Antibody variants against coenzyme F420H(2) oxidase

The target was coenzyme F420H(2) oxidase (FprA), with the sequence: VTIVYDTMHYSTQKMAHEIAEGIMAEGYDVEMFFLHEDERSEIVKSILDSKAIAIGAPTINDEPYPSIGDLMYYLKGLRFERTGIKRKAVTFGSMGGKGGTPASLGKDLGEYGFDVVDTCEVYYVPDEEENKACFKLGQKLVEEAKKI

The starting antibody Fv, numbered sequentially along each chain, was: VH: QVQLVQSGAEVKKPGASVKVSCKASGYKFTHYPIHWVRQAPGQGLEWMGTINPSTGSTKYAPRLQDRVTMTRDTSTSTVYMELSSLRSEDTAVYYCARVYYWGSGFDYWGQGTTVTVSS VL: DVVMTQSPLSLPVTLGQPASISCKSSQSLVSEYGRTYLNWFQQRPGQSPRRLIYEVSNLDSGVPDRFSGSGSGTDFTLKISRVEAEDVGVYYCMQGTHRPYTFGQGTRLEIK

This is the structural model for those sequences.
């Protein structure tokens, strides 16, 4: 399973960690990519080799951060709907205002050929129940990916 | 307790290589990037590069990129930094450090590993 | 590479008196996300660096409140309201907004 998230935002990082724990609790390996550290080509290669992905970014001024937009544009060009595999996806993020980034990313991924299973968005920092929801989201992603 | 424990001091000749280890404990190893920073005697700090312990992906300082290699072993929660074609100016204390989140600096540091390069 | 310039490089201070260290960057440290990743570290002789302040003004856990950070854009300041003997060491600013990460030259704080 491939997780890609924006490392410049603590709350999004915390959500990514909980999703990863949920996946690993099901006995599966996770490749976690730090959007601002890792090379886009390596991220895309991991996605191509995976049946399930999680993509996370915070919302700034009601828009996704530019770096996540660049990745999404690249994914759009790869035509995943033509691979014959309906990869599973979740989106997640934190917000300090209006929000909506997970839903927007999910809509875009659906148009690119992914089966978006769920989304998760929290206000500022995830509380204990939101941490549990992210953990369960990781488990759900694996359960859906097994159906492929 | 978060800890980063590094391997012991090394004495090397010019042209050789050195491989320094950094063992992490007290936290989820794959969740936080590990960086390497060195300090020559009497001088300031120089960032060398970073490794993503989940994937093994690396990014190096341009000045060092053709001589440095960073790897990790997830089964032992250990990061390695190897510097090749050693020169006397590579004599330094080498630190591994954890980043809590990108940009926030290094919240935990290893104890440092002294590498001395002399003939 | 972003150049980080500290002043002064040597700072002798009388015990109990305030101290101030300036750090200037060659580029804005405000990220595309509106956050400023300017950090301060203290290094005592023979020891690893210790983070004091992250994101300009946030004190790290266990750091005395006599330390404070301020600034914006390219100009930043670390202040110690009342210097104590344990404050002796070298202080570094560091930027985490741009790659590669870069440090200031260091400011050696000494007691007169």
């Amino acid at each position: 399973v491939t997780i890609v998230y924006d490392t410049m935002h603590y709350s999004t990082q915390k959500m990514a960690h909980e999703i990863a724990e949920g996946i690993m609790a099901e006995g599966y390996d996770v490749e976690m990519f730090f959007l601002h550290e890792d090379e886009r080509s390596e991220i895309v290669k991991s996605i191509l080799d995976s049946k399930a992905i999680a993509i996370g970014a915070p919302t700034i001024n009601d828009e996704p951060y530019p770096s996540i937009g660049d990745l999404m544009y690249y994914l759009k060009g790869l035509r995943f709907e033509r691979t014959g595999i309906k990869r599973k996806a979740v989106t997640f993020g934190s917000m300090g205002g209006k929000g909506g980034t997970p839903a927007s990313l999910g809509k875009d991924l659906g148009e690119y050929g992914f089966d978006v299973v769920d989304t998760c968005e929290v206000y500022y920092v995830p509380d204990e129940e939101e941490n549990k929801a992210c953990f369960k989201l990781g488990q759900k992603l694996v359960e859906e990916a097994k159906k492929i | 307790q978060v800890q980063l424990v590094q391997s012991g001091a090394e004495v090397k000749k010019p042209g050789a290589s050195v491989k320094v280890s950094c063992k992490a404990s007290g936290y989820k190893f794959t969740h936080y990037p590990i960086h390497w920073v060195r300090q020559a005697p009497g001088q300031g700090l120089e960032w060398m590069g970073t490794i993503n312990p989940s994937t093994g992906s690396t990014k190096y300082a341009p000045r060092l990129q053709d001589r440095v290699t960073m790897t990790r072993d997830t089964s032992t929660s250990t990061v390695y930094m190897e510097l090749s074609s050693l020169r006397s100016e590579d004599t330094a204390v080498y630190y591994c450090a954890r980043v809590y989140y990108w940009g926030s600096g290094f919240d935990y540091w290893g104890q440092g590993t002294t590498v001395t390069v002399s003939s | 590479d972003v150049v980080m310039t500290q002043s002064p490089l040597s700072l002798p201070v009388t015990l109990g008196q305030p101290a101030s260290i300036s750090c200037k960057s060659s580029q804005s440290l405000v990220s595309e996300y509106g956050r400023t990743y300017l950090n301060w570290f203290q290094q005592r002789p023979g020891q690893s660096p210790r983070r004091l302040i992250y994101e300009v003004s946030n004190l790290d856990s266990g750091v005395p409140d006599r330390f404070s950070g301020s600034g914006s854009g390219t100009d930043f300041t670390l202040k110690i309201s009342r210097v104590e003997a344990e404050d002796v060491g070298v202080y570094y600013c560091m930027q985490g907004t741009h790659r590669p990460y870069t440090f200031g030259q260091g400011t050696r704080l000494e007691i007169k």

All structures and effects on binding were predicted by computer, and none was measured.

The first mutant combined heavy-chain S54N + light-chain R35M, and its predicted affinity was lower than that of the start, which remained the working design. Neither antibody could be placed reliably on the target, so no contact explained the difference.

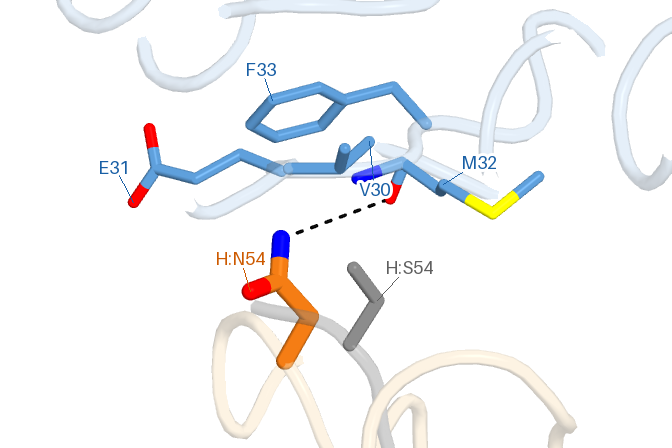
Heavy-chain S54N is shown near target Val30 to Phe33, with the old side chain gray, the new one orange and the target residues blue. Each close-up shows one of several predicted models, with close polar atoms joined by dashes; some don't hold up in repeat predictions, and the text doesn't count them.

With heavy-chain Y101L + light-chain R35L, the predicted effect was negative. Leucines replaced an aromatic ring in CDR-H3 and a positive charge in CDR-L1, but the binding geometry was again too uncertain to interpret.

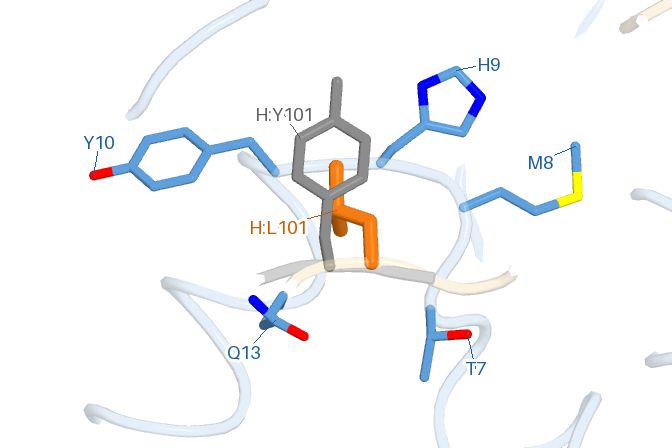
Heavy-chain Y101L is shown with target Thr7 to Tyr10 and Gln13.

Heavy-chain P53I + S57Y raised predicted affinity, and this mutant became the working design. The antibody now took up a defined position. In CDR-H2, Tyr57 lay against target Glu39 and Glu42, while Ile53 made no consistent contact. The tyrosine plausibly supplied packing surface that a serine could not, although exchanging the rigid proline may also have reshaped the loop.

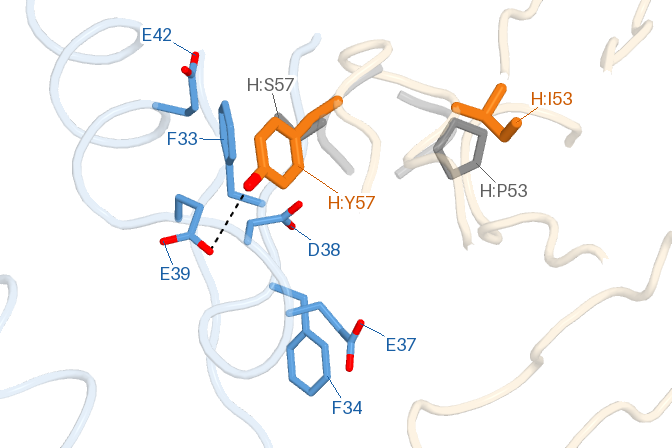
Heavy-chain P53I + S57Y is shown with target Phe33, Phe34, Glu37 to Glu39 and Glu42.

The mutant with heavy-chain Y100L + light-chain S31H was inferior by the score and lacked a dependable binding mode. Heavy-chain Tyr100 had rested against target Tyr10 and hydrogen-bonded through its backbone to target Gln13, whereas light-chain Ser31 had no regular partner. Loss of the aromatic packing was a possible cause, but the histidine could not be excluded.

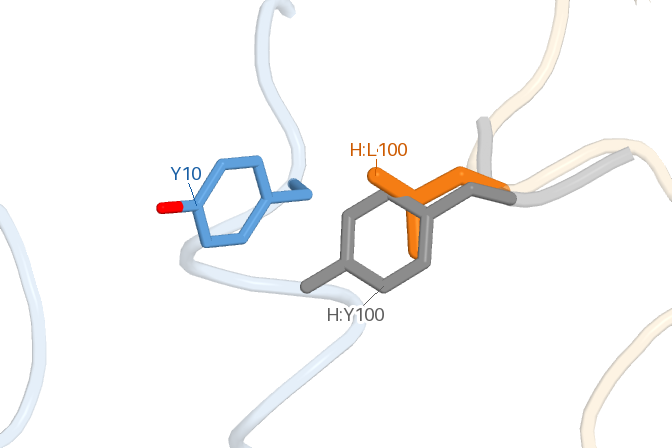
Heavy-chain Y100L is shown beside target Tyr10.

On introducing heavy-chain H31N + light-chain S31R, the predicted affinity fell sharply. Heavy-chain His31, in CDR-H1, had packed against target His17, Glu21 and Met32 and formed hydrogen bonds with the first two. The mutant had no reliable placement. A small polar amide may have covered this patch poorly, or the new arginine may have been disruptive.

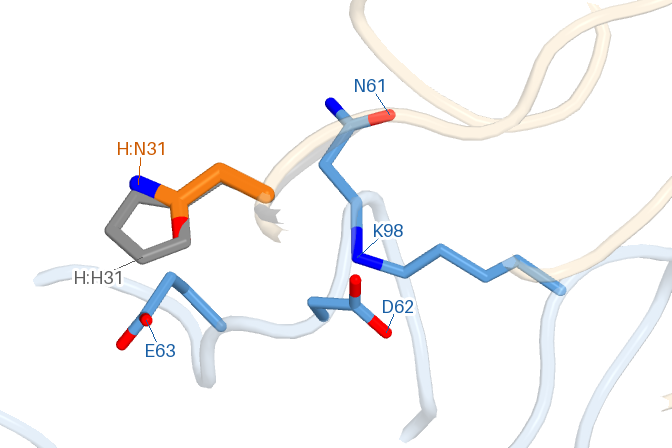
Heavy-chain H31N is shown with target Asn61 to Glu63 and Lys98, the earlier antibody overlaid on the mutant's pose.

Heavy-chain H31L + Y101V left predicted affinity about level and was not adopted. Leu31 gave up the histidine's hydrogen bonds but still touched target His17 and Met32, suggesting that packing was the more important job there. Tyr101 had hydrogen-bonded to the backbone of target Thr7 and Met8, while Val101 simply leaned on target Tyr10. New contacts elsewhere, including heavy-chain Lys59 against target Glu39, may have offset these losses.

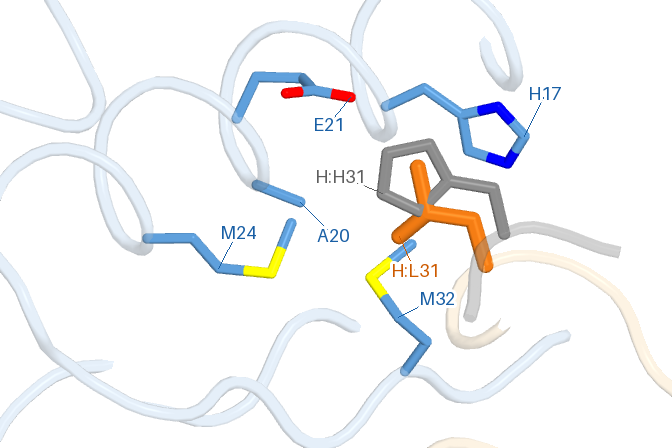
Heavy-chain H31L is shown among target His17, Ala20, Glu21, Met24 and Met32.

For heavy-chain T50R + light-chain S31Y, predicted affinity was much higher, and both replacements entered the working design. Heavy-chain Thr50 had only grazed target Glu37. Arg50 formed salt bridges with target Glu37 and Asp38 and a hydrogen bond to the Glu37 backbone. With its long reach, positive charge and several hydrogen-bond donors, arginine was a natural match for this acidic loop. Light-chain Tyr31 added a hydrogen bond to target His36 from a previously idle position, so the gain could not be assigned to the arginine alone.

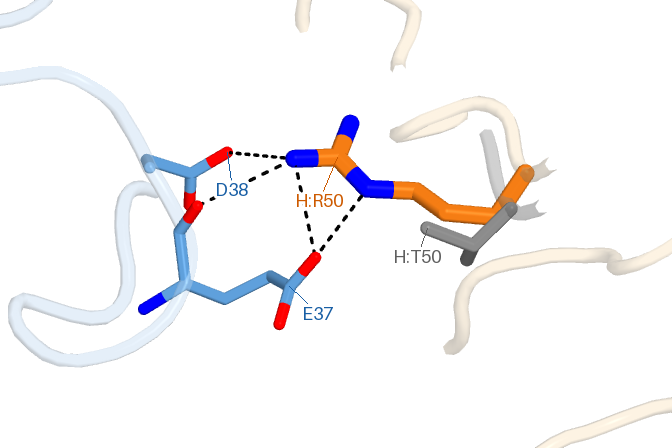
Heavy-chain T50R is shown with target Glu37 and Asp38.

The single replacement light-chain E32T was neutral by the score and was not kept. Glu32 had lain against target Tyr65, whereas the threonine met target His36, and heavy-chain Arg50 lost its hydrogen bond to the target backbone. The negative charge at this CDR-L1 position appeared dispensable.

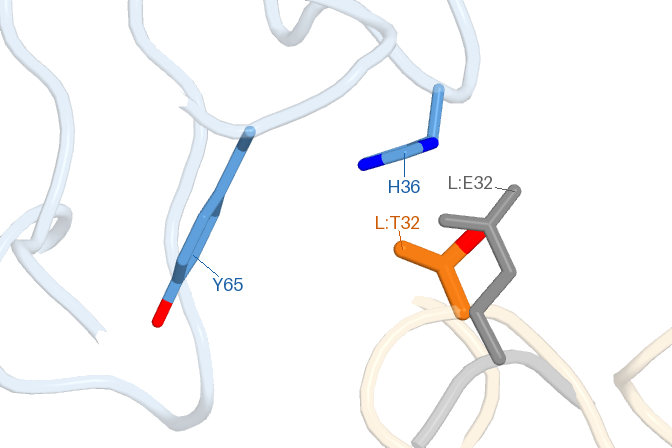
Light-chain E32T is shown with target His36 and Tyr65.

Heavy-chain P33H + T55R with light-chain Y33F had a strongly negative predicted effect, and the antibody's placement became uncertain. Heavy-chain Pro33 had made no lasting contact, but Thr55 had sat against target Glu31 and Phe33, and light-chain Tyr33 against target Met8, Ile60 and Tyr65. An arginine may have been too long for the threonine's site, though the new histidine or the missing tyrosine hydroxyl could also have contributed.

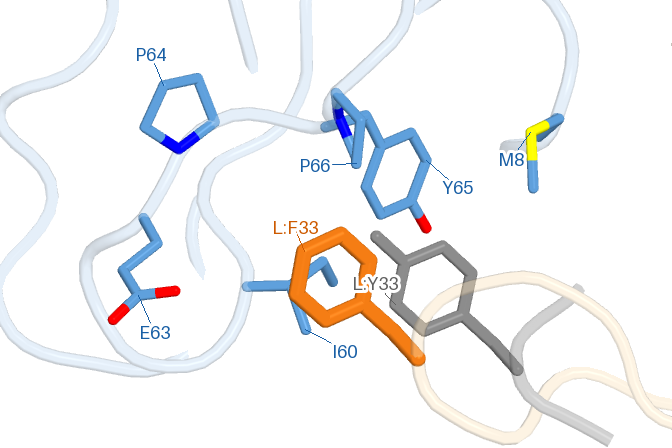
Light-chain Y33F is shown with target Met8, Ile60 and Glu63 to Pro66.

When heavy-chain P33F was combined with light-chain E32L + Y33V, predicted affinity fell. Heavy-chain Phe33 reached target Phe34, Glu37 and Asp38, but offered the two carboxylates no hydrogen bond. Light-chain Leu32 spread over target Tyr65 to Ser67, while Val33 lost the tyrosine's contacts with target Met8 and Ile60. Several heavy-chain hydrogen bonds were also rearranged. The added nonpolar contact apparently did not repay what was lost.

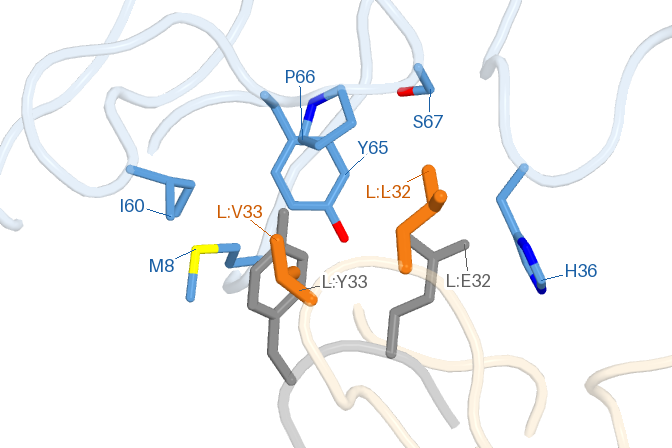
Light-chain E32L + Y33V is shown with target Met8, His36, Ile60 and Tyr65 to Ser67.

The mutant carrying heavy-chain K28T + P33Y and light-chain E32S was superior by the score and became the working design. Unlike the proline, heavy-chain Tyr33 packed against target Glu37 and Asp38 and hydrogen-bonded to Asp38. Its hydroxyl may have suited the acidic loop better than the bare phenylalanine ring, although the accompanying replacements differed. At heavy-chain position 28, a salt bridge to target Glu21 gave way to a hydrogen bond. Light-chain Ser32 lost the glutamate's contact with target Tyr65 and only brushed target His36.

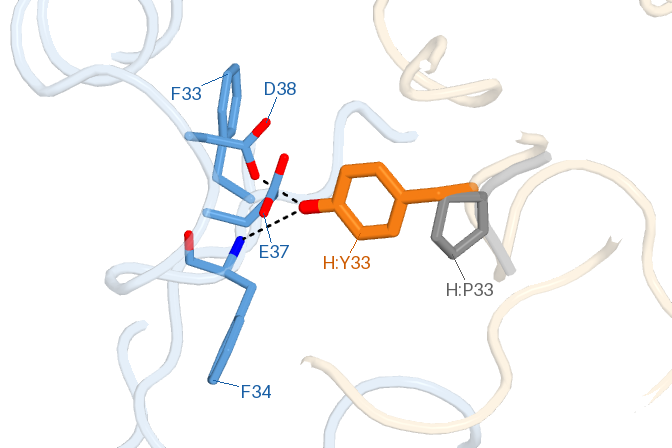
Heavy-chain P33Y is shown with target Phe33, Phe34, Glu37 and Asp38.

Heavy-chain N52R + S54H gave a much lower predicted affinity and no trustworthy pose. Asn52 and Ser54 had both hydrogen-bonded to the backbone of target Met32, and Asn52 also to target Asp38. Short side chains must approach a strand closely to bond with its backbone, and the larger pair probably prevented this, despite the added positive charge near acidic residues.

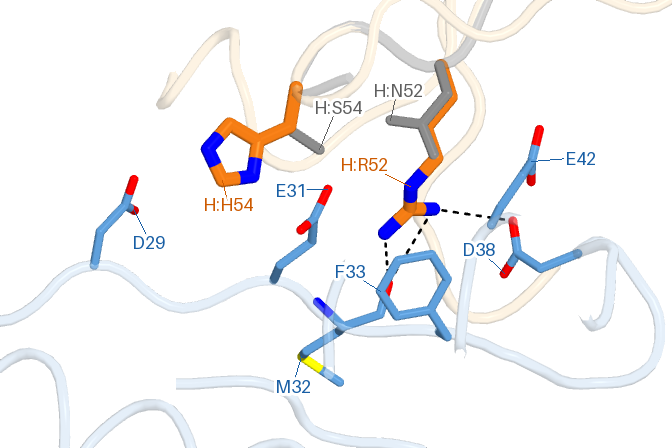
Heavy-chain N52R + S54H is shown with target Glu31 to Phe33 and Asp38, the earlier antibody overlaid on the mutant's pose.

With heavy-chain T28R + S54L and light-chain Y33V, predicted affinity dropped steeply and the binding mode was no longer defined. Each original side chain had made a hydrogen bond to the target: heavy-chain Thr28 to Glu21, heavy-chain Ser54 to the Met32 backbone, and light-chain Tyr33 to Asp6. Leucine and valine could not supply the latter two. Since lysine had earlier been accommodated at position 28, the arginine seemed the less likely cause.

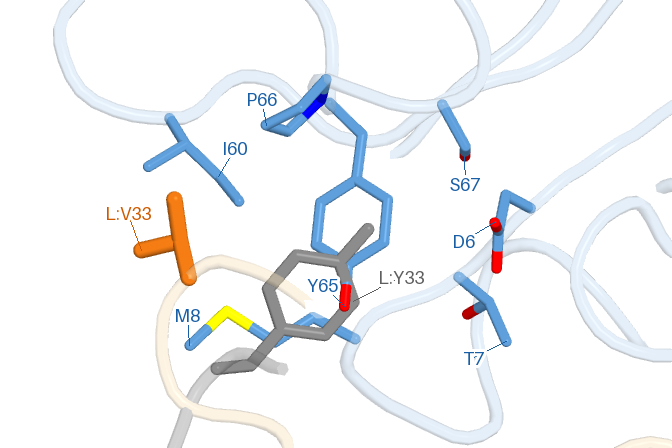
Light-chain Y33V is shown with target Asp6 to Met8, Ile60 and Tyr65 to Ser67.

Heavy-chain T55M + W102Y was far inferior by the score. Met55 retained the threonine's contacts with target Glu31 and Phe33. In CDR-H3, Tyr102 met target Phe34, His36 and Glu37 as the tryptophan had, but hydrogen-bonded to the His36 backbone instead of Glu37. Heavy-chain Ser54 shifted its contacts, and light-chain Tyr33 lost its bond to target Asp6. The longer methionine or smaller ring may have impaired the fit, but these modest changes did not fully explain so large a fall.

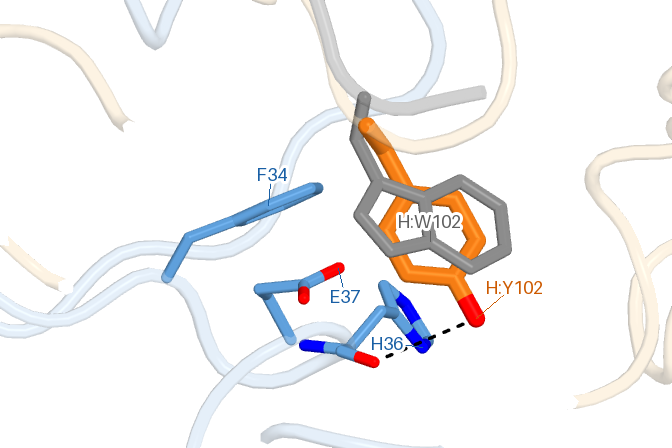
Heavy-chain W102Y is shown with target Phe34, His36 and Glu37.

The best design overall carried heavy-chain K28T + P33Y + T50R + P53I + S57Y and light-chain S31Y + E32S. It had a confidently modelled interface and a much higher predicted affinity than the start.

Its sequence was: VH: QVQLVQSGAEVKKPGASVKVSCKASGYTFTHYYIHWVRQAPGQGLEWMGRINISTGYTKYAPRLQDRVTMTRDTSTSTVYMELSSLRSEDTAVYYCARVYYWGSGFDYWGQGTTVTVSS VL: DVVMTQSPLSLPVTLGQPASISCKSSQSLVYSYGRTYLNWFQQRPGQSPRRLIYEVSNLDSGVPDRFSGSGSGTDFTLKISRVEAEDVGVYYCMQGTHRPYTFGQGTRLEIK

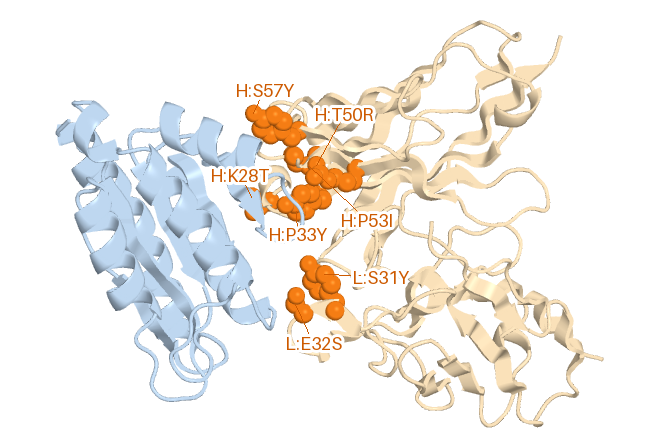
The final complex is shown with the target pale blue, the antibody pale orange and the side chains that differ from the start as orange spheres.

The predictions favored a binder that surrounded the target's acidic loop, Glu37 to Glu39, with positive charges and hydrogen-bond donors. Heavy-chain Arg50 and Lys59 and light-chain Arg99 supplied the salt bridges, while heavy-chain Tyr33 and Trp102 combined aromatic packing with hydrogen bonds. Along the target strand at Glu31 to Phe33, they favored the short polar heavy-chain residues Asn52, Ser54 and Thr55, flanked by Tyr57. Heavy-chain Thr28 and His31 engaged the target helix bearing His17 and Glu21, and light-chain Tyr31 and Tyr33 bonded to target His36 and Asp6, respectively.

Light-chain position 32 tolerated a small polar residue, and heavy-chain positions 31 and 101 accepted leucine and valine together. The predictions argued against enlarging heavy-chain residues 52, 54 or 55, and against replacing heavy-chain Tyr100, heavy-chain Trp102 or light-chain Tyr33, although each of these cautions rested on mutants with more than one replacement.